# Nanobody variants against a DUF1871 domain-containing protein

The target is a DUF1871 domain-containing protein from Eubacteriales.

Target sequence: MKDIIMTIINDWDPIGLFPMAPTDEYISEIEKIQEVLKSNNYMTIGQLAFEINNIFLKTFGDEVYTKSLNECKKIAAEIINKVDEK

Starting nanobody, numbered sequentially along the chain: EVQLVESGGGLVQAGGSLRLFCAASGFTFPVELDAWLRQAPGKRREWVALIFASGTTLYAKSVKDRFTISRDNAKNTVSLQMNSLKPEDTAIYFCAKRFTAGGRALASWGQGTQVTVSS

A model of the two together, with the target as the first chain:
């Protein structure tokens, strides 16, 4: 689960920290996403997108984190699809 | 020719200040992000200060309110004012510029400058 989330979040790179930052730069946000998924077996794409959006907003603020909720829905769908395939 | 050159590093006592400079030449791509990063012996590289093309800044928690990143477009320089320095700030400091070329995120790096903070 964590490796799936890490691959998707790093490819997305919503703050634009790569390639300068190490590959574990988003590990705190990835762990929060993992905990959200573990705590709710019935998480919808919309619910996960809301959580991802809030996690990054809380960490980076709205002047730095500028991705849309629709973009978060795409990321959430990728995570849910890949996690369900496992 | 794309070059980043850091200067201003050195030895300073705890509580002191240093100002680092990053001079750039040869860039043909719009710079999306200017960064100062650091790496202490035996530790991973970490970013400490960012300034985005918009002018928005972001600081690592460990340096917030002590470090200030600034950009001077007329001189093609980015600087880092470091105040209230601690021994934990001892590291090699790198400037880096992020840009996009051919649909890929890329970075240019300086060689690094040593900052040593004695107690």
């Amino acid at each position: 689960m964590k490796d799936i989330i890490m691959t998707i979040i790093n490819d997305w790179d919503p703050i634009g920290l790569f390639p300068m930052a190490p590959t574990d730069e988003y590990i705190s946000e990835i762990e929060k996403i993992q905990e959200v998924l573990k705590s709710n077996n019935y998480m919808t794409i919309g619910q996960l997108a809301f959580e991802i959006n809030n996690i990054f907003l809380k960490t980076f603020g709205d002047e730095v984190y500028t991705k849309s909720l629709n973009e978060c829905k795409k990321i959430a769908a990728e995570i849910i699809n890949k996690v369900d395939e496992k | 020719e794309v070059q980043l050159v850091e200067s201003g590093g050195g030895l300073v006592q705890a509580g002191g200040s240093l100002r680092l400079f990053c001079a750039a030449s040869g860039f043909t791509f719009p710079v999306e992000l200017d960064a100062w990063l650091r790496q202490a012996p035996g530790k991973r590289r970490e970013w400490v200060a960012l300034i985005f093309a918009s002018g928005t800044t972001l600081y690592a928690k460990s340096v917030k309110d002590r470090f200030t990143i600034s950009r001077d477009n007329a001189k093609n320089t980015v600087s880092l004012q470091m105040n209230s320095l601690k021994p934990e700030d001892t590291a090699i400091y790198f400037c880096a510029k992020r840009f996009t070329a051919g649909g890929r995120a890329l970075a240019s790096w300086g060689q690094g400058t040593q900052v040593t903070v004695s107690s």

All structures and binding outcomes described here are computed predictions, not measurements.

## Alanine 35 to valine and arginine 98 to leucine

With alanine 35 changed to valine and arginine 98 to leucine, the binder is predicted to underperform the starting sequence, which remains the baseline. Its Ala35, in CDR1, only grazes target Met20. Its Arg98, in CDR3, forms a salt bridge with target Asp13, hydrogen-bonds to the backbone of Gly16 and Phe18, and rests against Gly16 and Met20. The variant has no reliable modelled pose. Leucine cannot supply those polar bonds, a plausible cost, although the two replacements are not separated.

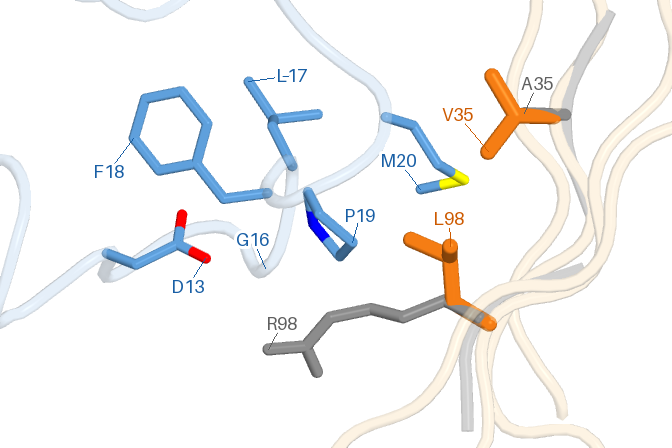
Arginine 98 to leucine and alanine 35 to valine, overlaid on the baseline pose, with old side chains gray, new ones orange, and target Asp13 and Gly16 through Met20 blue. Throughout, dashed lines are the polar contacts of just the one model drawn; only those that persist from model to model count as bonds in the text.

## Alanine 105 to isoleucine

Versus the baseline, the design changing alanine 105 to isoleucine is predicted to bind about equally well, and it is not carried forward. Either side chain at this CDR3 position only brushes target Phe18 and Pro19, so the added hydrophobic bulk appears to find little to cover.

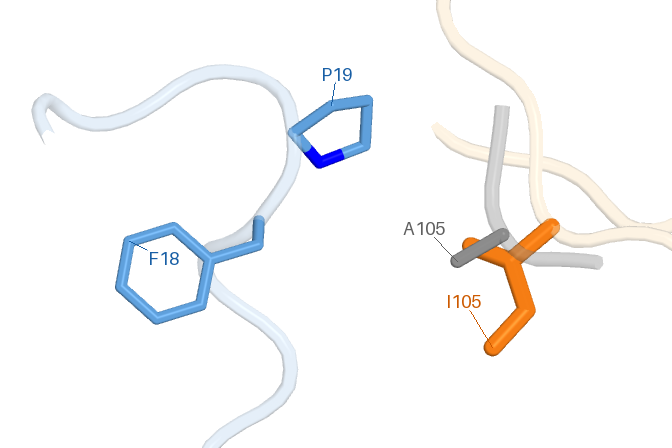
Alanine 105 to isoleucine, beside target Phe18 and Pro19.

## Arginine 98 to asparagine

Essentially no effect on affinity is expected from changing arginine 98 to asparagine, and the baseline keeps arginine. Asparagine gives up the salt bridge to target Asp13 but hydrogen-bonds to the backbone of Gly16, Leu17, Phe18 and Met20, and still lies against Met20. Elsewhere, binder Leu33 gains contact with target Leu17, while binder Arg45 loses its hydrogen bond to the Met20 backbone. An amide can both donate and accept hydrogen bonds, and its fit to this target loop may offset the missing charge.

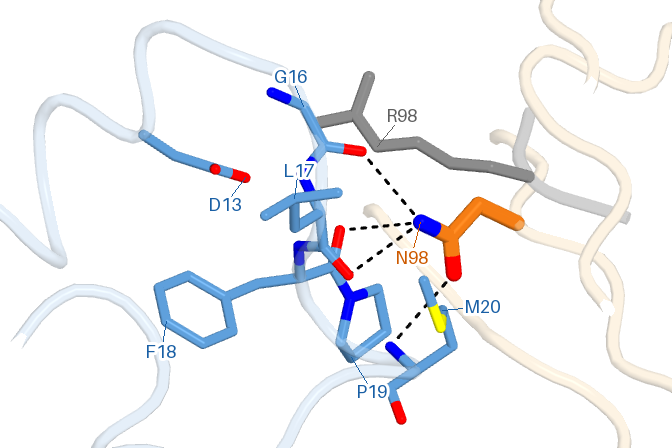
Arginine 98 to asparagine, with target Asp13 and Gly16 through Met20.

## Arginine 98 to tryptophan

For arginine 98 to tryptophan, the predicted consequence for complex formation is a loss, so the baseline stands. No dependable bound arrangement emerges. The rigid indole ring probably cannot reproduce the hydrogen bonding to the target backbone that arginine and asparagine both provide, and it may also crowd the loop.

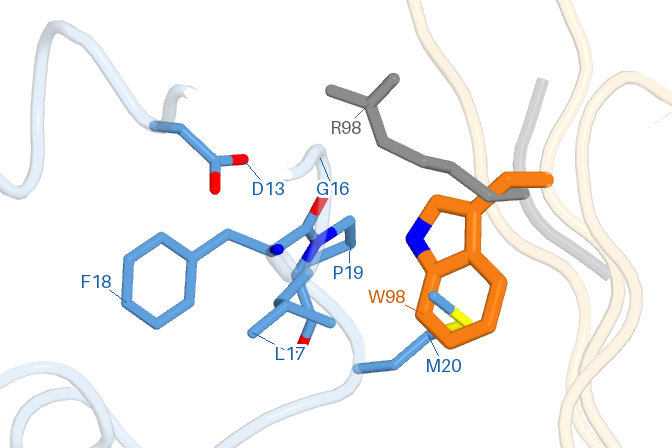
Arginine 98 to tryptophan, overlaid on the baseline pose near target Asp13 and Gly16 through Met20.

## Phenylalanine 52 to lysine and leucine 58 to methionine

Changing phenylalanine 52 to lysine and leucine 58 to methionine is expected to lower affinity, and neither replacement is kept. In the baseline, both CDR2 residues lie against target Val64, and Leu58 also meets target Phe60. The variant cannot be placed with confidence. A charge on this hydrophobic patch is a likely liability, but the more flexible methionine could also contribute.

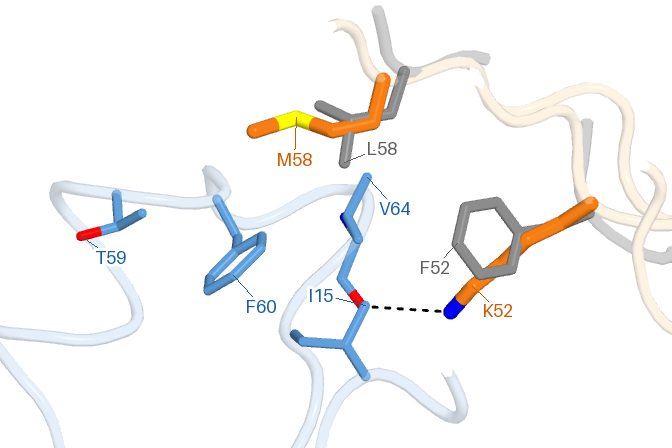
Phenylalanine 52 to lysine and leucine 58 to methionine, with target Ile15, Thr59, Phe60 and Val64.

## Alanine 105 to phenylalanine

As long as it carries the change from alanine 105 to phenylalanine, the binder is predicted to fall short of the baseline, so alanine stays. Ala105 sits at the fringe of target Phe18 and Pro19, and the variant's pose is uncertain. Because isoleucine is tolerated here, the difficulty may lie in the reach and shape of the aromatic ring.

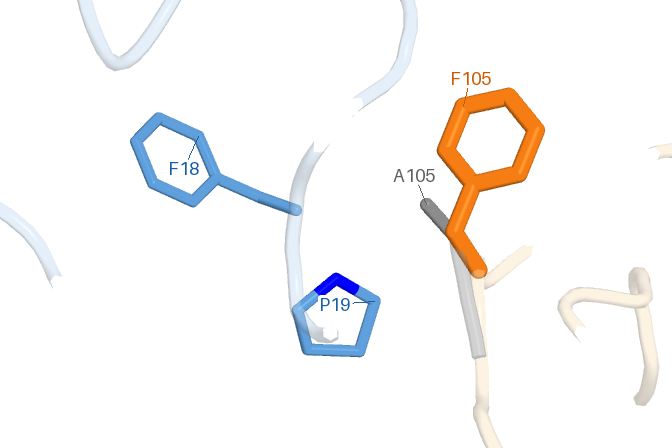
Alanine 105 to phenylalanine, beside target Phe18 and Pro19.

## Alanine 107 to methionine

Compared with the baseline, the design changing alanine 107 to methionine binds worse in the prediction and is set aside. The methyl group of this CDR3 alanine rests on target Pro19. With methionine there is no trustworthy pose, which suggests that a long side chain disturbs the close approach to the target loop.

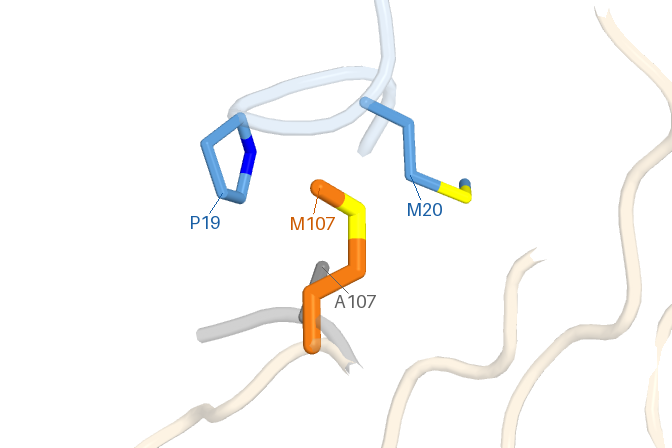
Alanine 107 to methionine, with target Pro19 and Met20.

## Leucine 58 to glutamine and arginine 98 to isoleucine

The computed effect on affinity of changing leucine 58 to glutamine and arginine 98 to isoleucine is detrimental, and the baseline is unchanged. Glutamine puts a polar group where leucine covers target Phe60 and Val64, while isoleucine removes the group that bonds to target Asp13 and the loop backbone. Either mismatch could be responsible, and the complex is too uncertain to distinguish them.

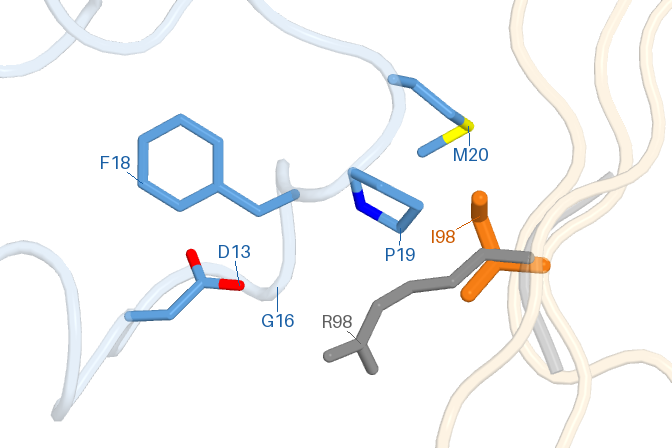
Arginine 98 to isoleucine, overlaid on the baseline pose near target Asp13, Gly16, Phe18, Pro19 and Met20.

## Alanine 107 to tryptophan

Changing alanine 107 to tryptophan in the binder is expected to reduce affinity, and alanine is retained. The baseline's contact with target Pro19 gives way to a complex with no well-defined pose. Taken with the methionine result, this points to limited room at position 107.

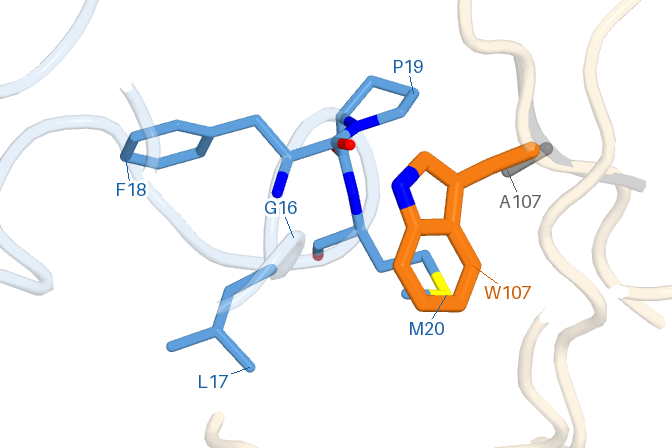
Alanine 107 to tryptophan, overlaid on the baseline pose along target Gly16 through Met20.

## Leucine 106 to glutamate

For leucine 106 to glutamate, the predicted consequence for complex formation is a gain, and this design becomes the baseline. The CDR3 residue makes only glancing contact with target Pro19 before and after, so the contacts do not explain the improvement. A charged side chain may simply suit a position at the edge of the interface better than a hydrophobic one.

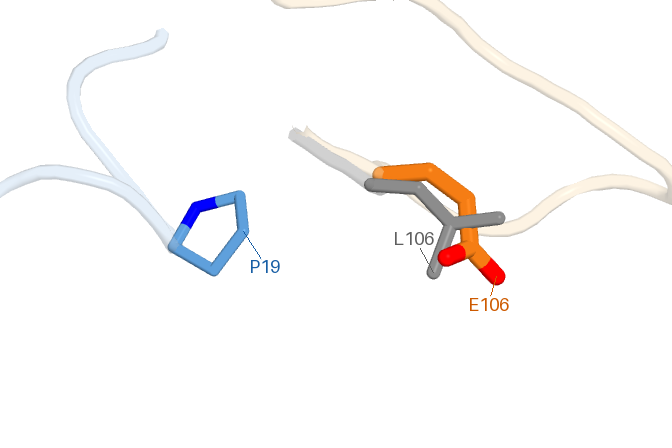
Leucine 106 to glutamate, beside target Pro19.

## Leucine 58 to asparagine

With leucine 58 changed to asparagine, the binder is predicted to fall far below the new baseline, which keeps leucine. Leu58 lies against Phe60 on a target helix, whereas the variant has no convincing placement. This design isolates position 58 and suggests that a shorter, polar side chain cannot stand in for leucine's hydrophobic contact with the ring.

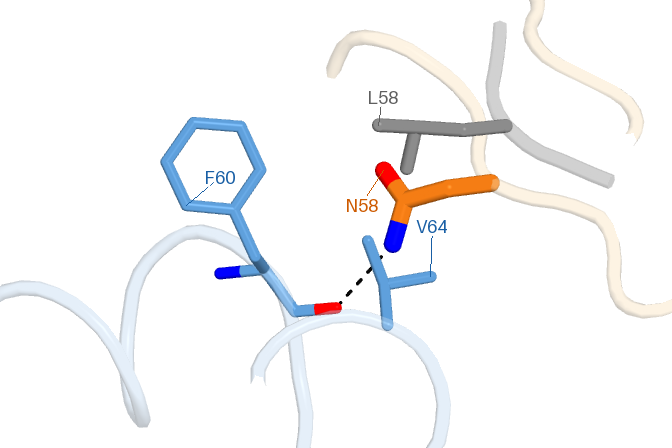
Leucine 58 to asparagine, with target Phe60 and Val64.

## Threonine 56 to alanine

Versus the baseline, the design changing threonine 56 to alanine is predicted to bind better, and Ala56 is carried forward alongside Glu106. Both threonine and alanine at this CDR2 position sit against target Glu63. A methyl group appears sufficient for that contact, although the unchanged contacts leave the gain unexplained.

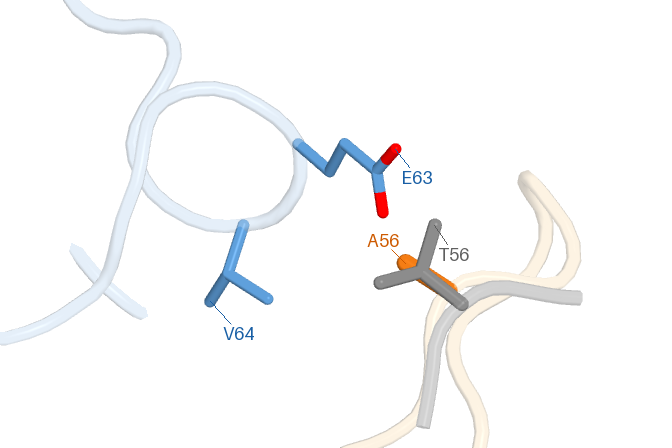
Threonine 56 to alanine, with target Glu63 and Val64.

## Alanine 107 to methionine, alongside Ala56 and Glu106

On this baseline, the predicted effect of changing alanine 107 to methionine is strongly detrimental to affinity, and the replacement is dropped. Methionine touches target Pro19 and Met20, just as alanine now does. However, binder Ala96 loses contact with Met20, and binder Arg98 loses its salt bridge to target Asp13. The longer side chain may shift CDR3 against the target. The salt bridge alone is an unlikely explanation, since the earlier Asn98 design holds its ground without one.

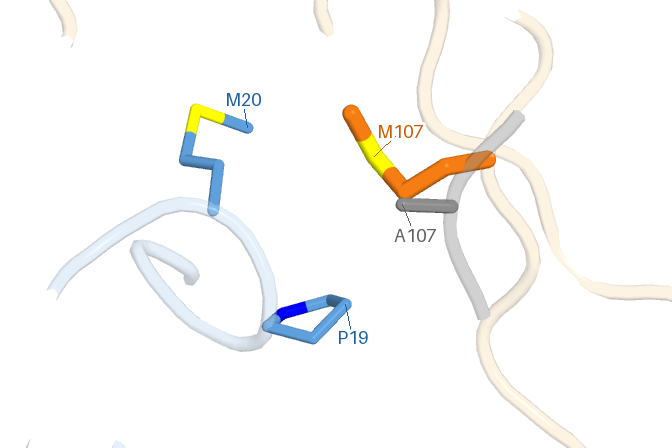
Alanine 107 to methionine, beside target Pro19 and Met20.

## Leucine 33 to isoleucine and alanine 101 to leucine

Changing leucine 33 to isoleucine and alanine 101 to leucine brings a predicted gain in complex formation, and both enter the baseline. In CDR1, Ile33 keeps leucine's contact with target Met20 and adds one with Gly16. Met20 also gains binder Ala35 as a partner while losing Ala96 and Ala107. Position 101, in CDR3, has no persistent target contact in either form. A better fit of the β-branched isoleucine is plausible, but neither replacement can be credited alone.

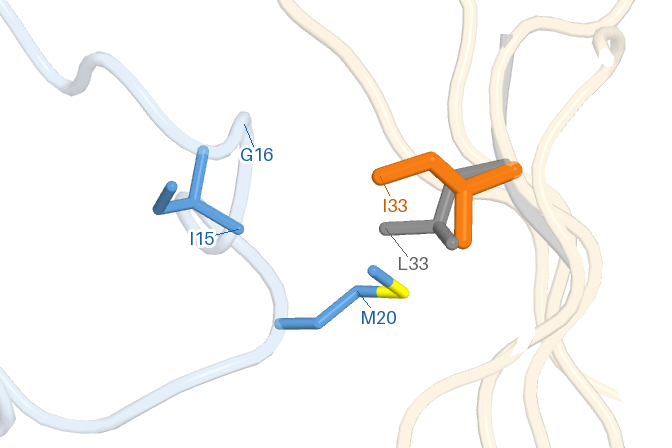
Leucine 33 to isoleucine, with target Ile15, Gly16 and Met20.

## Phenylalanine 52 to tyrosine and alanine 56 to methionine

Changing phenylalanine 52 to tyrosine and alanine 56 to methionine is expected to lower affinity sharply, and neither is kept. Tyrosine still meets target Val64 but trades packing against Ile15 for a hydrogen bond to its backbone. Methionine, like alanine, touches target Glu63. Binder Arg44 gains a salt bridge to target Glu25, and binder Trp47 and Ala96 gain contacts with target Leu17 and Met20, respectively. These additions do not account for the large loss, which might reflect the cost of burying a hydroxyl or accommodating methionine.

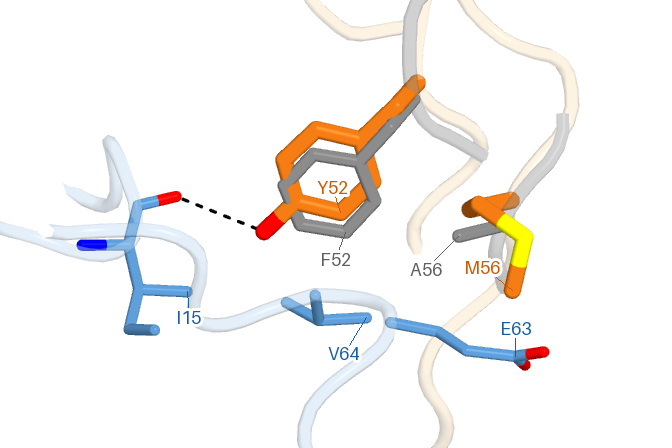
Phenylalanine 52 to tyrosine and alanine 56 to methionine, with target Ile15, Glu63 and Val64.

## Leucine 50 to glutamate and phenylalanine 52 to valine

With leucine 50 changed to glutamate and phenylalanine 52 to valine, the binder is predicted to trail the baseline by a wide margin, and the pair is discarded. In CDR2, Leu50 skims target Leu17, and glutamate makes only marginal contacts with Ile15, Gly16, Leu17 and Val64. Valine loses phenylalanine's hold on target Ile15 and Val64. Binder Trp47 gains contact with Leu17 but loses its hydrogen bond to target Glu25, and binder Arg98 loses its bond to the Gly16 backbone. Both the missing ring and a charge in nonpolar surroundings may contribute.

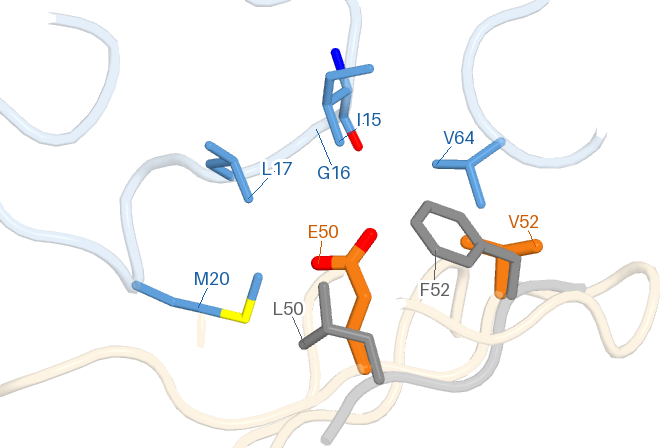
Leucine 50 to glutamate and phenylalanine 52 to valine, with target Ile15, Gly16, Leu17, Met20 and Val64.

## Leucine 50 to lysine and threonine 57 to asparagine

Relative to the baseline, the design changing leucine 50 to lysine and threonine 57 to asparagine is computed to bind far worse and is not retained. The original CDR2 residues scarcely reach target Leu17 and Val64, respectively, and the variant yields no credible pose. Position 50 may tolerate charge of either sign poorly, although each charged replacement comes with a second change.

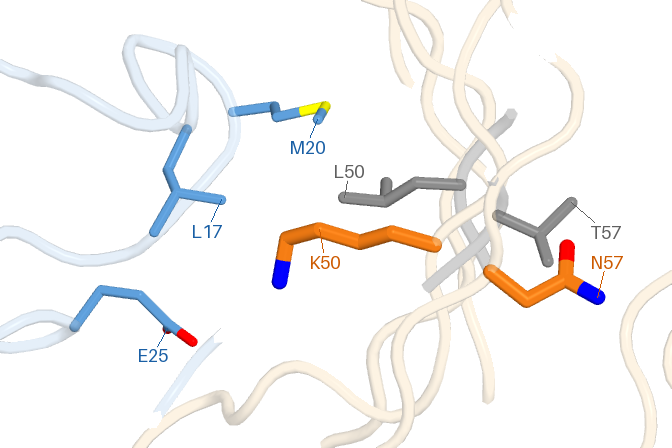
Leucine 50 to lysine and threonine 57 to asparagine, with target Leu17, Met20 and Glu25.

## Arginine 98 to asparagine and alanine 107 to proline

The expected effect on affinity of changing arginine 98 to asparagine and alanine 107 to proline is severely detrimental, so the baseline stands. The original residues engage target Asp13, Gly16 and Phe18 through Met20, whereas the variant's binding geometry is unresolved. Asparagine alone is tolerated on the starting sequence, which casts suspicion on proline's restricted backbone, but the combination or the changed baseline could also matter.

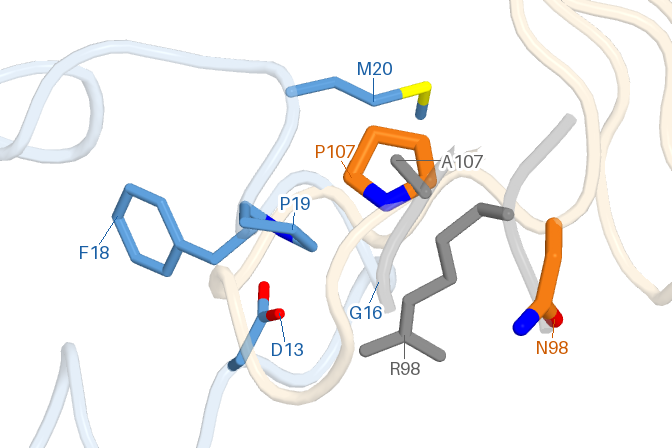
Arginine 98 to asparagine and alanine 107 to proline, overlaid on the baseline pose near target Asp13, Gly16, Phe18, Pro19 and Met20.

## The top-ranked design and what the predictions favor

The best design combines leucine 33 to isoleucine, threonine 56 to alanine, alanine 101 to leucine and leucine 106 to glutamate. It is predicted to bind far better than the start, and its interface is modelled with confidence.

Final sequence: EVQLVESGGGLVQAGGSLRLFCAASGFTFPVEIDAWLRQAPGKRREWVALIFASGATLYAKSVKDRFTISRDNAKNTVSLQMNSLKPEDTAIYFCAKRFTLGGRAEASWGQGTQVTVSS

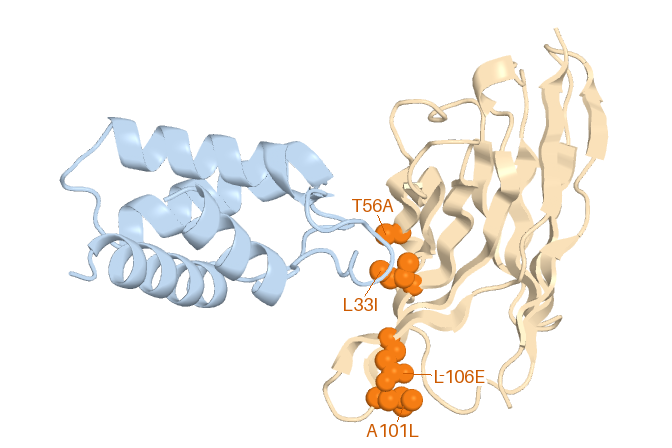
The whole final complex, with the target pale blue, the binder pale orange and side chains that differ from the start as orange spheres.

The predictions favor a binder that engages the target loop from Asp13 to Met20 through both packing and hydrogen bonds. Binder Ile33, Ala35, Arg98 and Trp109 surround target Met20. Position 98 calls for a polar side chain that bonds to the loop backbone: arginine or, on the starting sequence, asparagine. Position 107 favors a small alanine against target Pro19.

On the neighboring hydrophobic patch, the favored arrangement has binder Phe52 against target Ile15 and Val64, and binder Leu58 against Phe60 and Val64. Alanine is preferred to threonine at binder position 56, and glutamate to leucine at the peripheral position 106. Framework Arg44 and Trp47 bond to target Asp24 and Glu25, respectively, although no replacement tests their importance.

The predictions argue against tryptophan at binder position 98, phenylalanine at 105, bulky residues at 107 and asparagine at 58. With less certainty, because the evidence comes from paired replacements, they also disfavor aliphatic residues at 98, charge at 50, proline at 107 and the loss of phenylalanine at 52.